A surface that mixes acidic side chains with small alanines and flexible methionines poses a double problem: a binder must cover the nonpolar patches while keeping nearby charges paired or solvated. The helices and neighbouring loops of a DUF302 domain-containing protein presented such a site to a nanobody. All structures and outcomes here were predicted by computer, and binding was never measured.

Target sequence: MTYHFSTAMNGPFEDAVEATKAMLKQHGFGVLTSIDVQTTLKEKLGVDFRPYRILGACNPQMAYKALQAEDKIGTMLPCNVILQDRGDGTIEISAVDPVASMQAIDNPALGEVAQKVREQLKAVIDGIAAMVR

Starting nanobody: QVQLQESGGGLVQPGGSLRLSCAASGFTFRVIDESWVRQAPGEGREWVSSIFQTSGRSNYADSVKGRFTIARDNVKNTLYLLMDSLKSDDTAVYYCARLGESPYGEGALYWGQGTQVTVSS

Folding the sequences together gives this model.
């Protein structure tokens, strides 16, 4: 079983980042963090890496429900959506499947929240695939 | 708020040309992407072309590359699709879409109602 939903679109990379942020917001997710992995690896290790971005996406209502159900759930929040330049002219976008990622948590109260967030993140990926190519 | 209205469809012979227009009424604080998507009878929607506001770059599905041109007139707030060398396989309802953002950081996705293109001899 895989832990992500993925699609691809044409570049440039920063256009794909902006489109992904807009589609996340369309589906109720704010973008709380943005990590530029390429720049960070160049600065910290001196290595060249492909364009790679990690976006921390949060639906506040779902996050609040999750925090009420499991007080340590913040170790798995926010939900990550990533972008990477595949080098073939396409940008791959992947969103976490929180049902798969939270399997280690033995707390049935999280199941409904995780399924709702999974459906929303899948809708983000499907929306990109349907119109933003 | 924002409404998108397509026009310019119709009946055309194979090899003919059409220009589709998508007029937007209302205000979008920030436009990210504008697209044409088509749907043939009994089929799902197929992406045709997109233009990104920030880069101005346009992209096309392989099935239309070299025959179709997407363009935007910012003064008229209108998106165009110039279709040349039309084939029967291009018969579909054509929809425009706009992905944008509000001043408050909310997403804004709009679709038009569609315009019919029929390529038949």

Numbering runs sequentially along each chain. Each variant was built on the baseline, the best design up to that point, and compared with it.

With I32M/E101Q/A108Q, the modelled interface deteriorated sharply. The binder's Ile32, in CDR1, had rested against target Glu18 and Ala19. In CDR3, Glu101 had paired with target Lys25 while lying near the like-charged Glu18, and Ala108 had grazed Gln26. The variant had no reliable binding pose, so its new contacts were unknown.

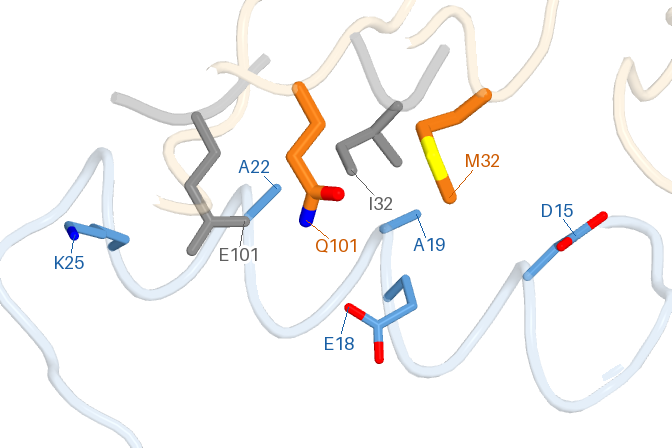
I32M/E101Q beside target Asp15, Glu18, Ala19, Ala22 and Lys25, with old side chains gray, new ones orange and target residues blue. These views use one predicted model apiece and draw its polar contacts as dashes; only those that persist from model to model count as bonds in the text.

L99Q/E106D also caused a large deterioration. Leu99 of CDR3 had covered target Ala19, Ala22, Met23 and Met131, whereas binder Glu106 hardly reached target Lys25. A polar amide on that nonpolar patch was the likelier cause, although the mutations were not separated.

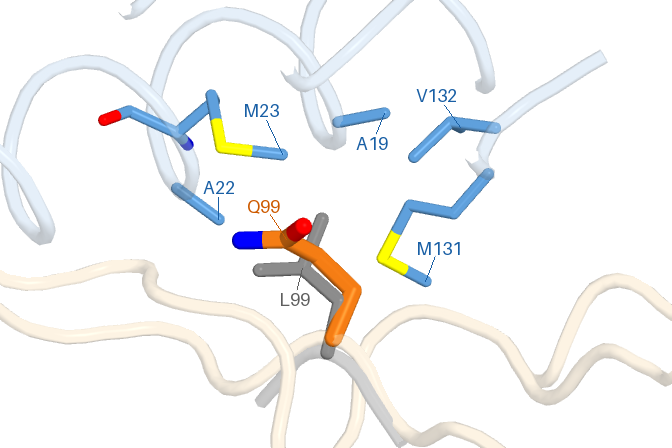
L99Q with target Ala19, Ala22, Met23 and Met131.

I32D alone made the modelled interface far worse, leaving no dependable pose. Aspartate probably gave up the isoleucine's nonpolar contact with target Ala19 while bringing a negative charge close to Glu18.

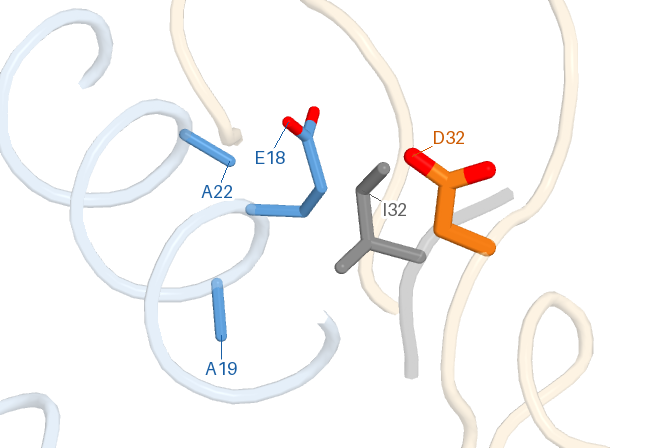
I32D with target Glu18, Ala19 and Ala22.

Under I32V/A97E/L109K, the modelled interface deteriorated severely. The CDR3 residues Ala97 and Leu109 had both lain against target Met131, and Leu109 also met Gln26. Two charges beside the methionine may have been costly to bury, though shortening binder Ile32 could have contributed.

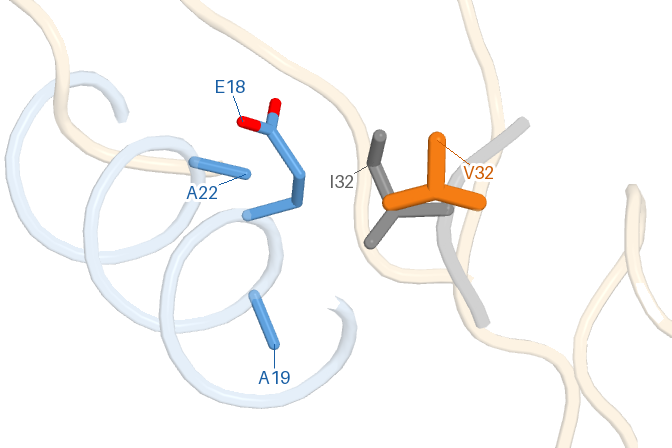
I32V near target Glu18, Ala19 and Ala22.

I32E produced another steep deterioration, and the nanobody could not be placed with confidence. Glutamate's extra reach over aspartate brought no rescue, suggesting that an acid of either length was ill suited beside target Glu18.

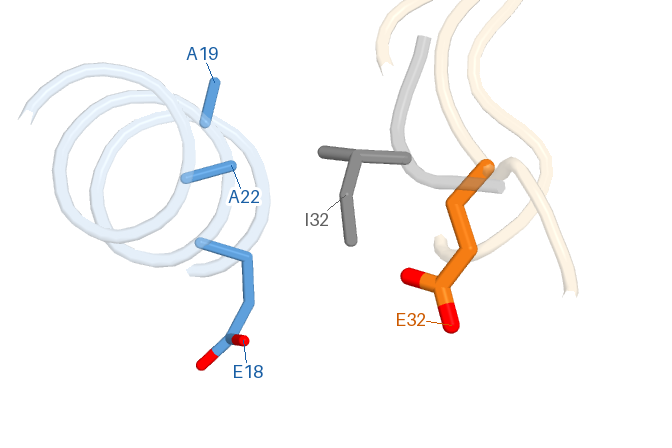
I32E facing target Glu18, Ala19 and Ala22.

The variant I32Y/E101D/L109I had a much poorer modelled interface. It enlarged the side chain facing target Ala19, shortened the acid paired with Lys25, and shifted the branching of the residue against Gln26 and Met131. Without a trustworthy pose, contacts could not identify the cause.

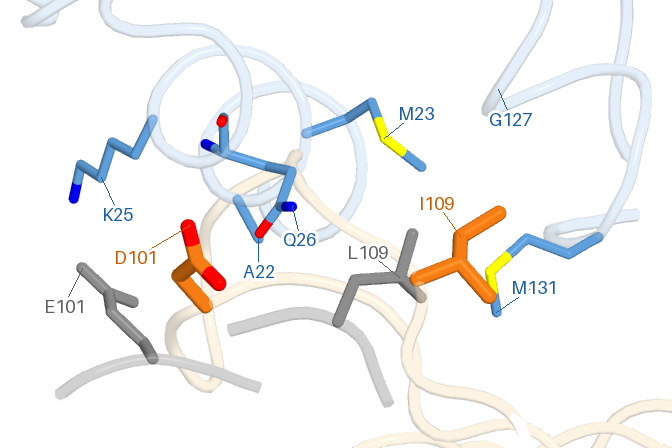
L109I/E101D with target Met23, Lys25, Gln26 and Met131.

After G107R/A108T, the modelled interface deteriorated greatly. Binder Gly107 had only skimmed target Ala22, Lys25 and Gln26, and Ala108 was similarly peripheral, so lost contacts explained little. Perhaps these particular replacements disturbed the shape of CDR3.

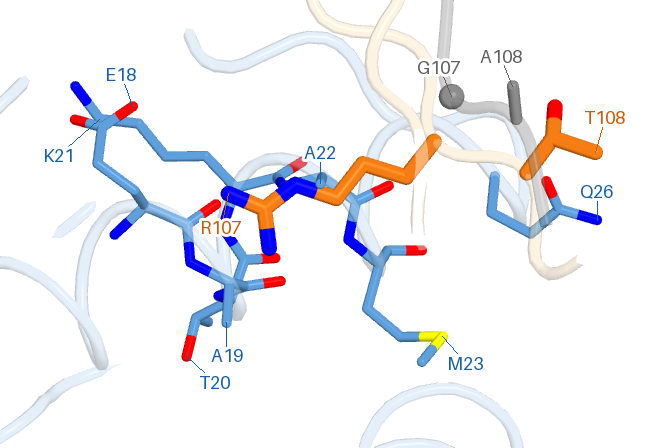
G107R/A108T near target Glu18, Lys21, Ala22 and Gln26.

F52Y/N59L/L99F likewise brought a major deterioration. In CDR2, Phe52 had touched target Met9, Asp15 and Val132, and Asn59 had met Asn10. Phenylalanine kept binder position 99 nonpolar but may have crowded the target helix, an effect inseparable here from the CDR2 changes.

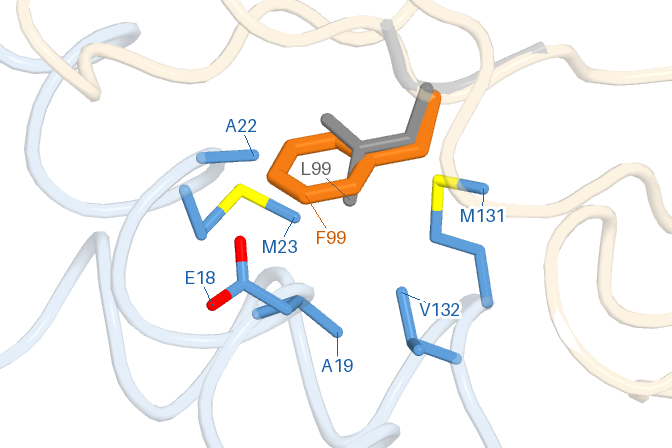
L99F among target Ala19, Ala22, Met23 and Met131.

With I32T/L99R/E106L, the modelled interface again deteriorated heavily, and no credible pose emerged. Both binder side chains covering target Ala19 became polar, with Arg99 also carrying a charge. That plausibly mattered more than losing the faint contact between binder Glu106 and target Lys25.

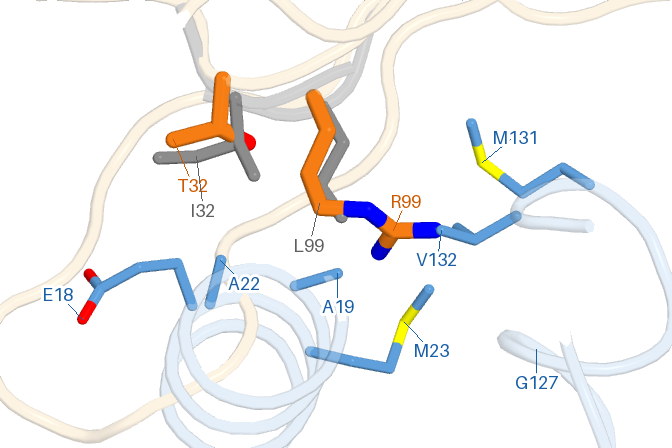
L99R/I32T with target Glu18, Ala19, Met23 and Met131.

T54R improved the modelled interface. Thr54 in CDR2 had scarcely reached target Asp15, whereas arginine lay along Glu14 and Asp15 and formed a salt bridge with the latter. A long, positive side chain apparently suited this acidic edge. Binder Phe52 also gained contact with target Pro12, and binder Glu101 no longer sat close to target Glu18. This variant became the baseline.

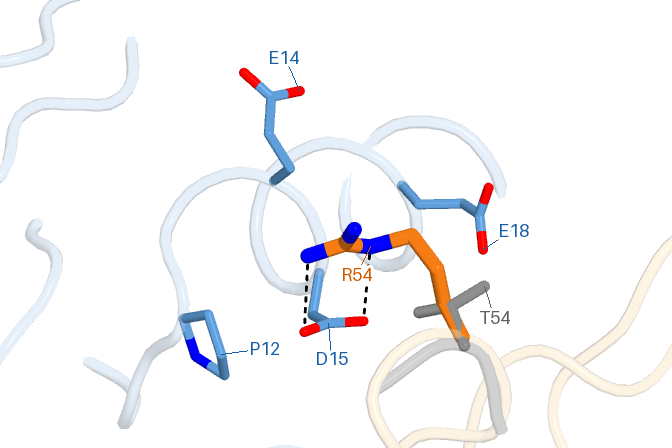
T54R beside target Pro12, Glu14, Asp15 and Glu18.

F52Y/R54N/G107Y led to a sharp deterioration, with no reliable pose. It removed the charge paired with target Asp15, added a hydroxyl to the ring against Pro12, and put a bulky ring into CDR3. Any of these could have been responsible.

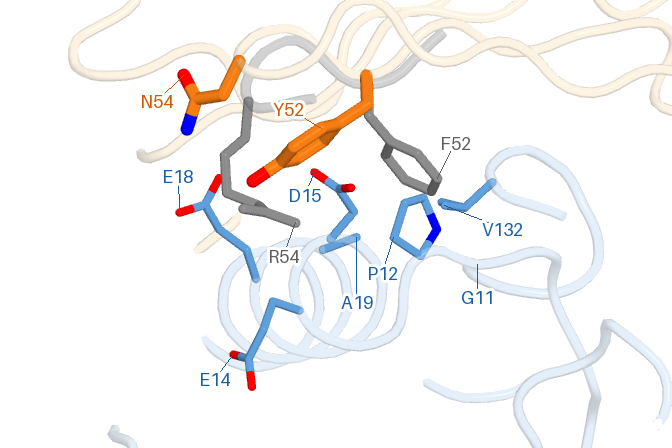
F52Y/R54N with target Pro12, Glu14, Asp15 and Val132.

With R57A/S58A, the modelled interface improved, and both CDR2 mutations were carried forward. Ala57 kept the arginine's contact with target Pro12, suggesting that a small side chain sufficed, while position 58 had no consistent contact before or after. Binder Ala108 gained a backbone hydrogen bond to target Gln26, but contacts at the mutated positions did not explain the gain.

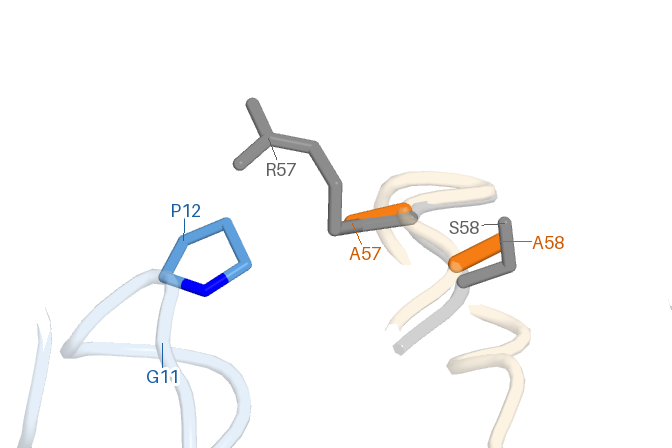
R57A/S58A near target Gly11 and Pro12.

S35D/R54Y/R98P made the modelled interface deteriorate drastically. Binder Ser35 had hydrogen-bonded to the backbone of target Met131, and a charged aspartate cannot donate such a bond. Tyrosine could not keep the salt bridge to target Asp15. Binder Arg98 had little target contact, but proline there may have distorted CDR3.

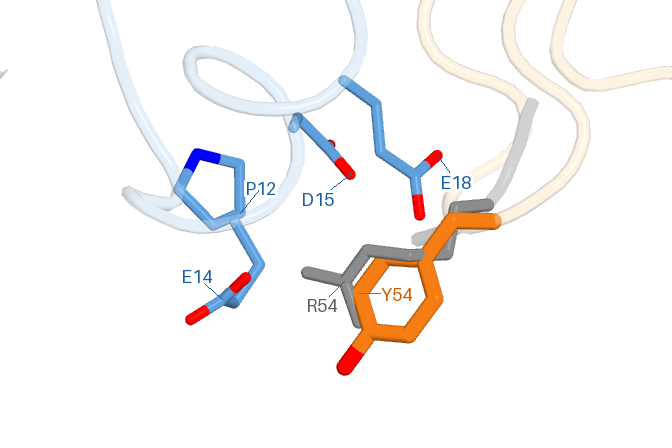
R54Y with target Pro12, Glu14, Asp15 and Glu18.

D33L/G107N/A108Y improved the modelled interface greatly and became the baseline. Binder Asp33 had only brushed target Met131 and Val132, whereas leucine settled against Met131. Binder Tyr108 retained the backbone hydrogen bond to target Gln26 and added packing against Lys25 and Gln26, while Asn107 stayed marginal. Replacing an acid beside the methionine with a nonpolar group plausibly helped, even as binder Ala97 and Trp111 lost contact with it, but this variant could not apportion the credit.

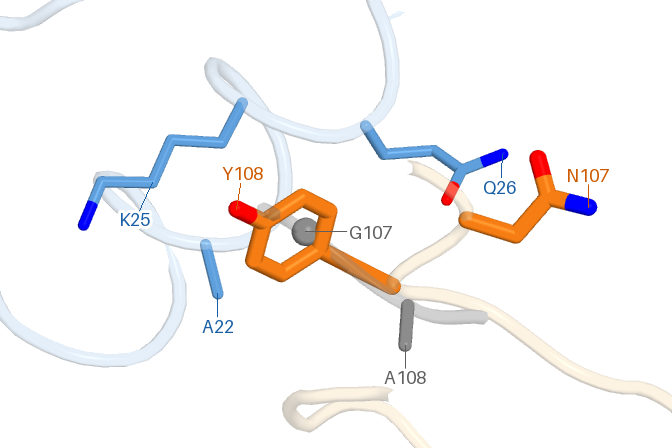
A108Y/G107N beside target Ala22, Lys25 and Gln26.

S50V left the modelled interface essentially unchanged and was not kept. Ser50 of CDR2 had hydrogen-bonded to the backbone of target Met131, whereas valine made only glancing contact. Gains elsewhere, including a hydrogen bond from binder Asn59 to the backbone of target Asn10, may have offset the loss.

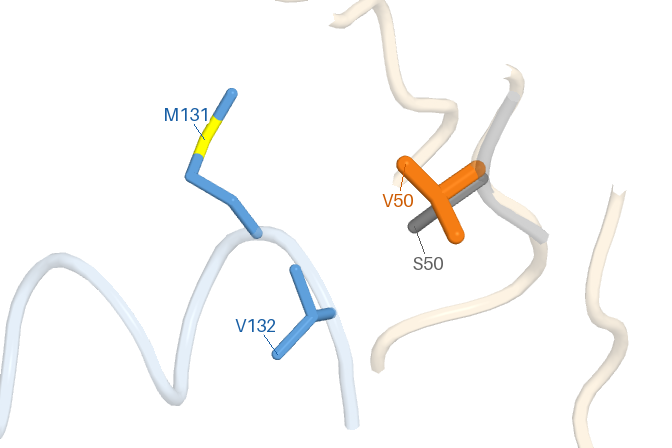
S50V with target Met131 and Val132.

With F52W, the modelled interface deteriorated. Tryptophan kept the phenylalanine's contacts with target Met9, Pro12 and Asp15 and added Gly11, Ala16 and Ala19. The wider contact did not explain the result, though the larger ring may have fitted less comfortably.

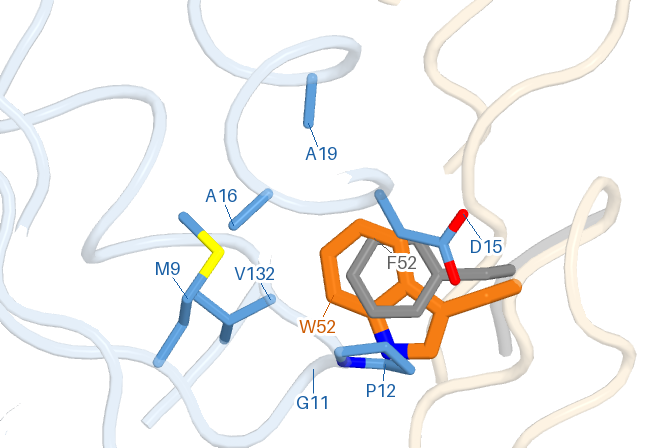
F52W among target Met9, Pro12, Asp15, Ala16 and Ala19.

Under N59Y/Y108A, the modelled interface held about steady, and the baseline stayed. Binder Tyr59 traded a hydrogen bond to target Asn10 for packing that extended to Gly11 and Pro12. Binder Ala108 lost target Lys25 but touched Ala22 and kept its backbone bond to Gln26. Either the ring at 108 was dispensable or the two mutations offset each other.

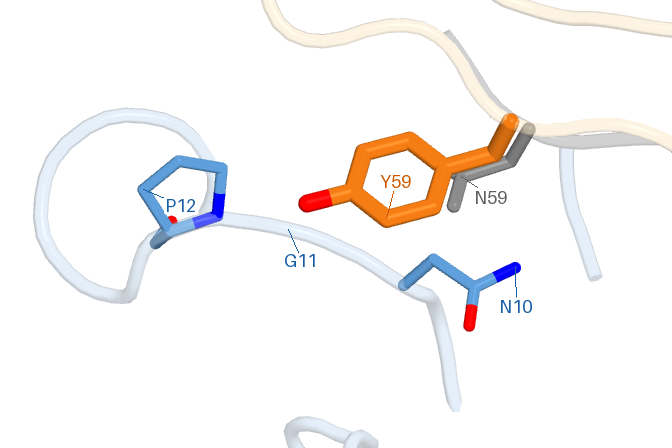
N59Y beside target Asn10, Gly11 and Pro12.

The best design overall carried D33L/T54R/R57A/S58A/G107N/A108Y. Its interface was confidently predicted and far better in the model than the starting one.

Final nanobody: QVQLQESGGGLVQPGGSLRLSCAASGFTFRVILESWVRQAPGEGREWVSSIFQRSGAANYADSVKGRFTIARDNVKNTLYLLMDSLKSDDTAVYYCARLGESPYGENYLYWGQGTQVTVSS

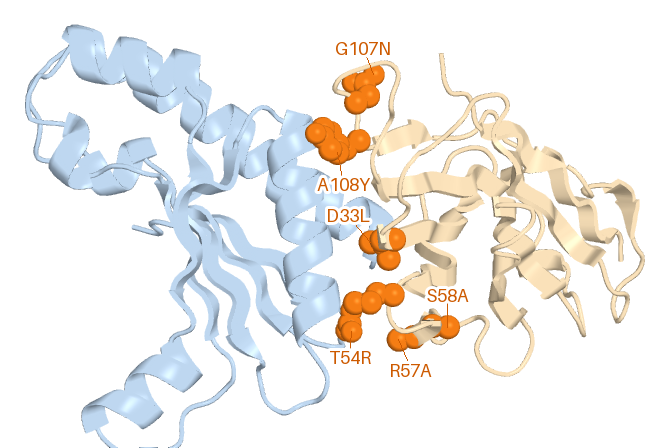
The final complex, with the target pale blue, the binder pale orange and side chains that differ from the start as orange spheres.

The predictions favored a nonpolar centre, with binder Leu33, Leu99 and Leu109 around target Met131, and binder Ile32 and Leu99 over target Ala19. Binder Ser35, Trp47 and Ser50 hydrogen-bonded to that methionine's backbone, although valine was tolerated at 50. Along the acidic edge, the preferred design used positive partners: Arg54 for target Asp15 and Arg30 for target Glu18. Near target Pro12, phenylalanine was preferred to tryptophan at binder position 52, and alanine sufficed at 57. Binder positions 108 and 109 held target Gln26 through backbone hydrogen bonds, with no clear need for a ring at 108.

The predictions disfavored acids at binder position 32 most clearly. On the weaker evidence of combined mutations, they also argued against replacing Leu99, placing new charges around target Met131, or giving up the salt bridge to target Asp15.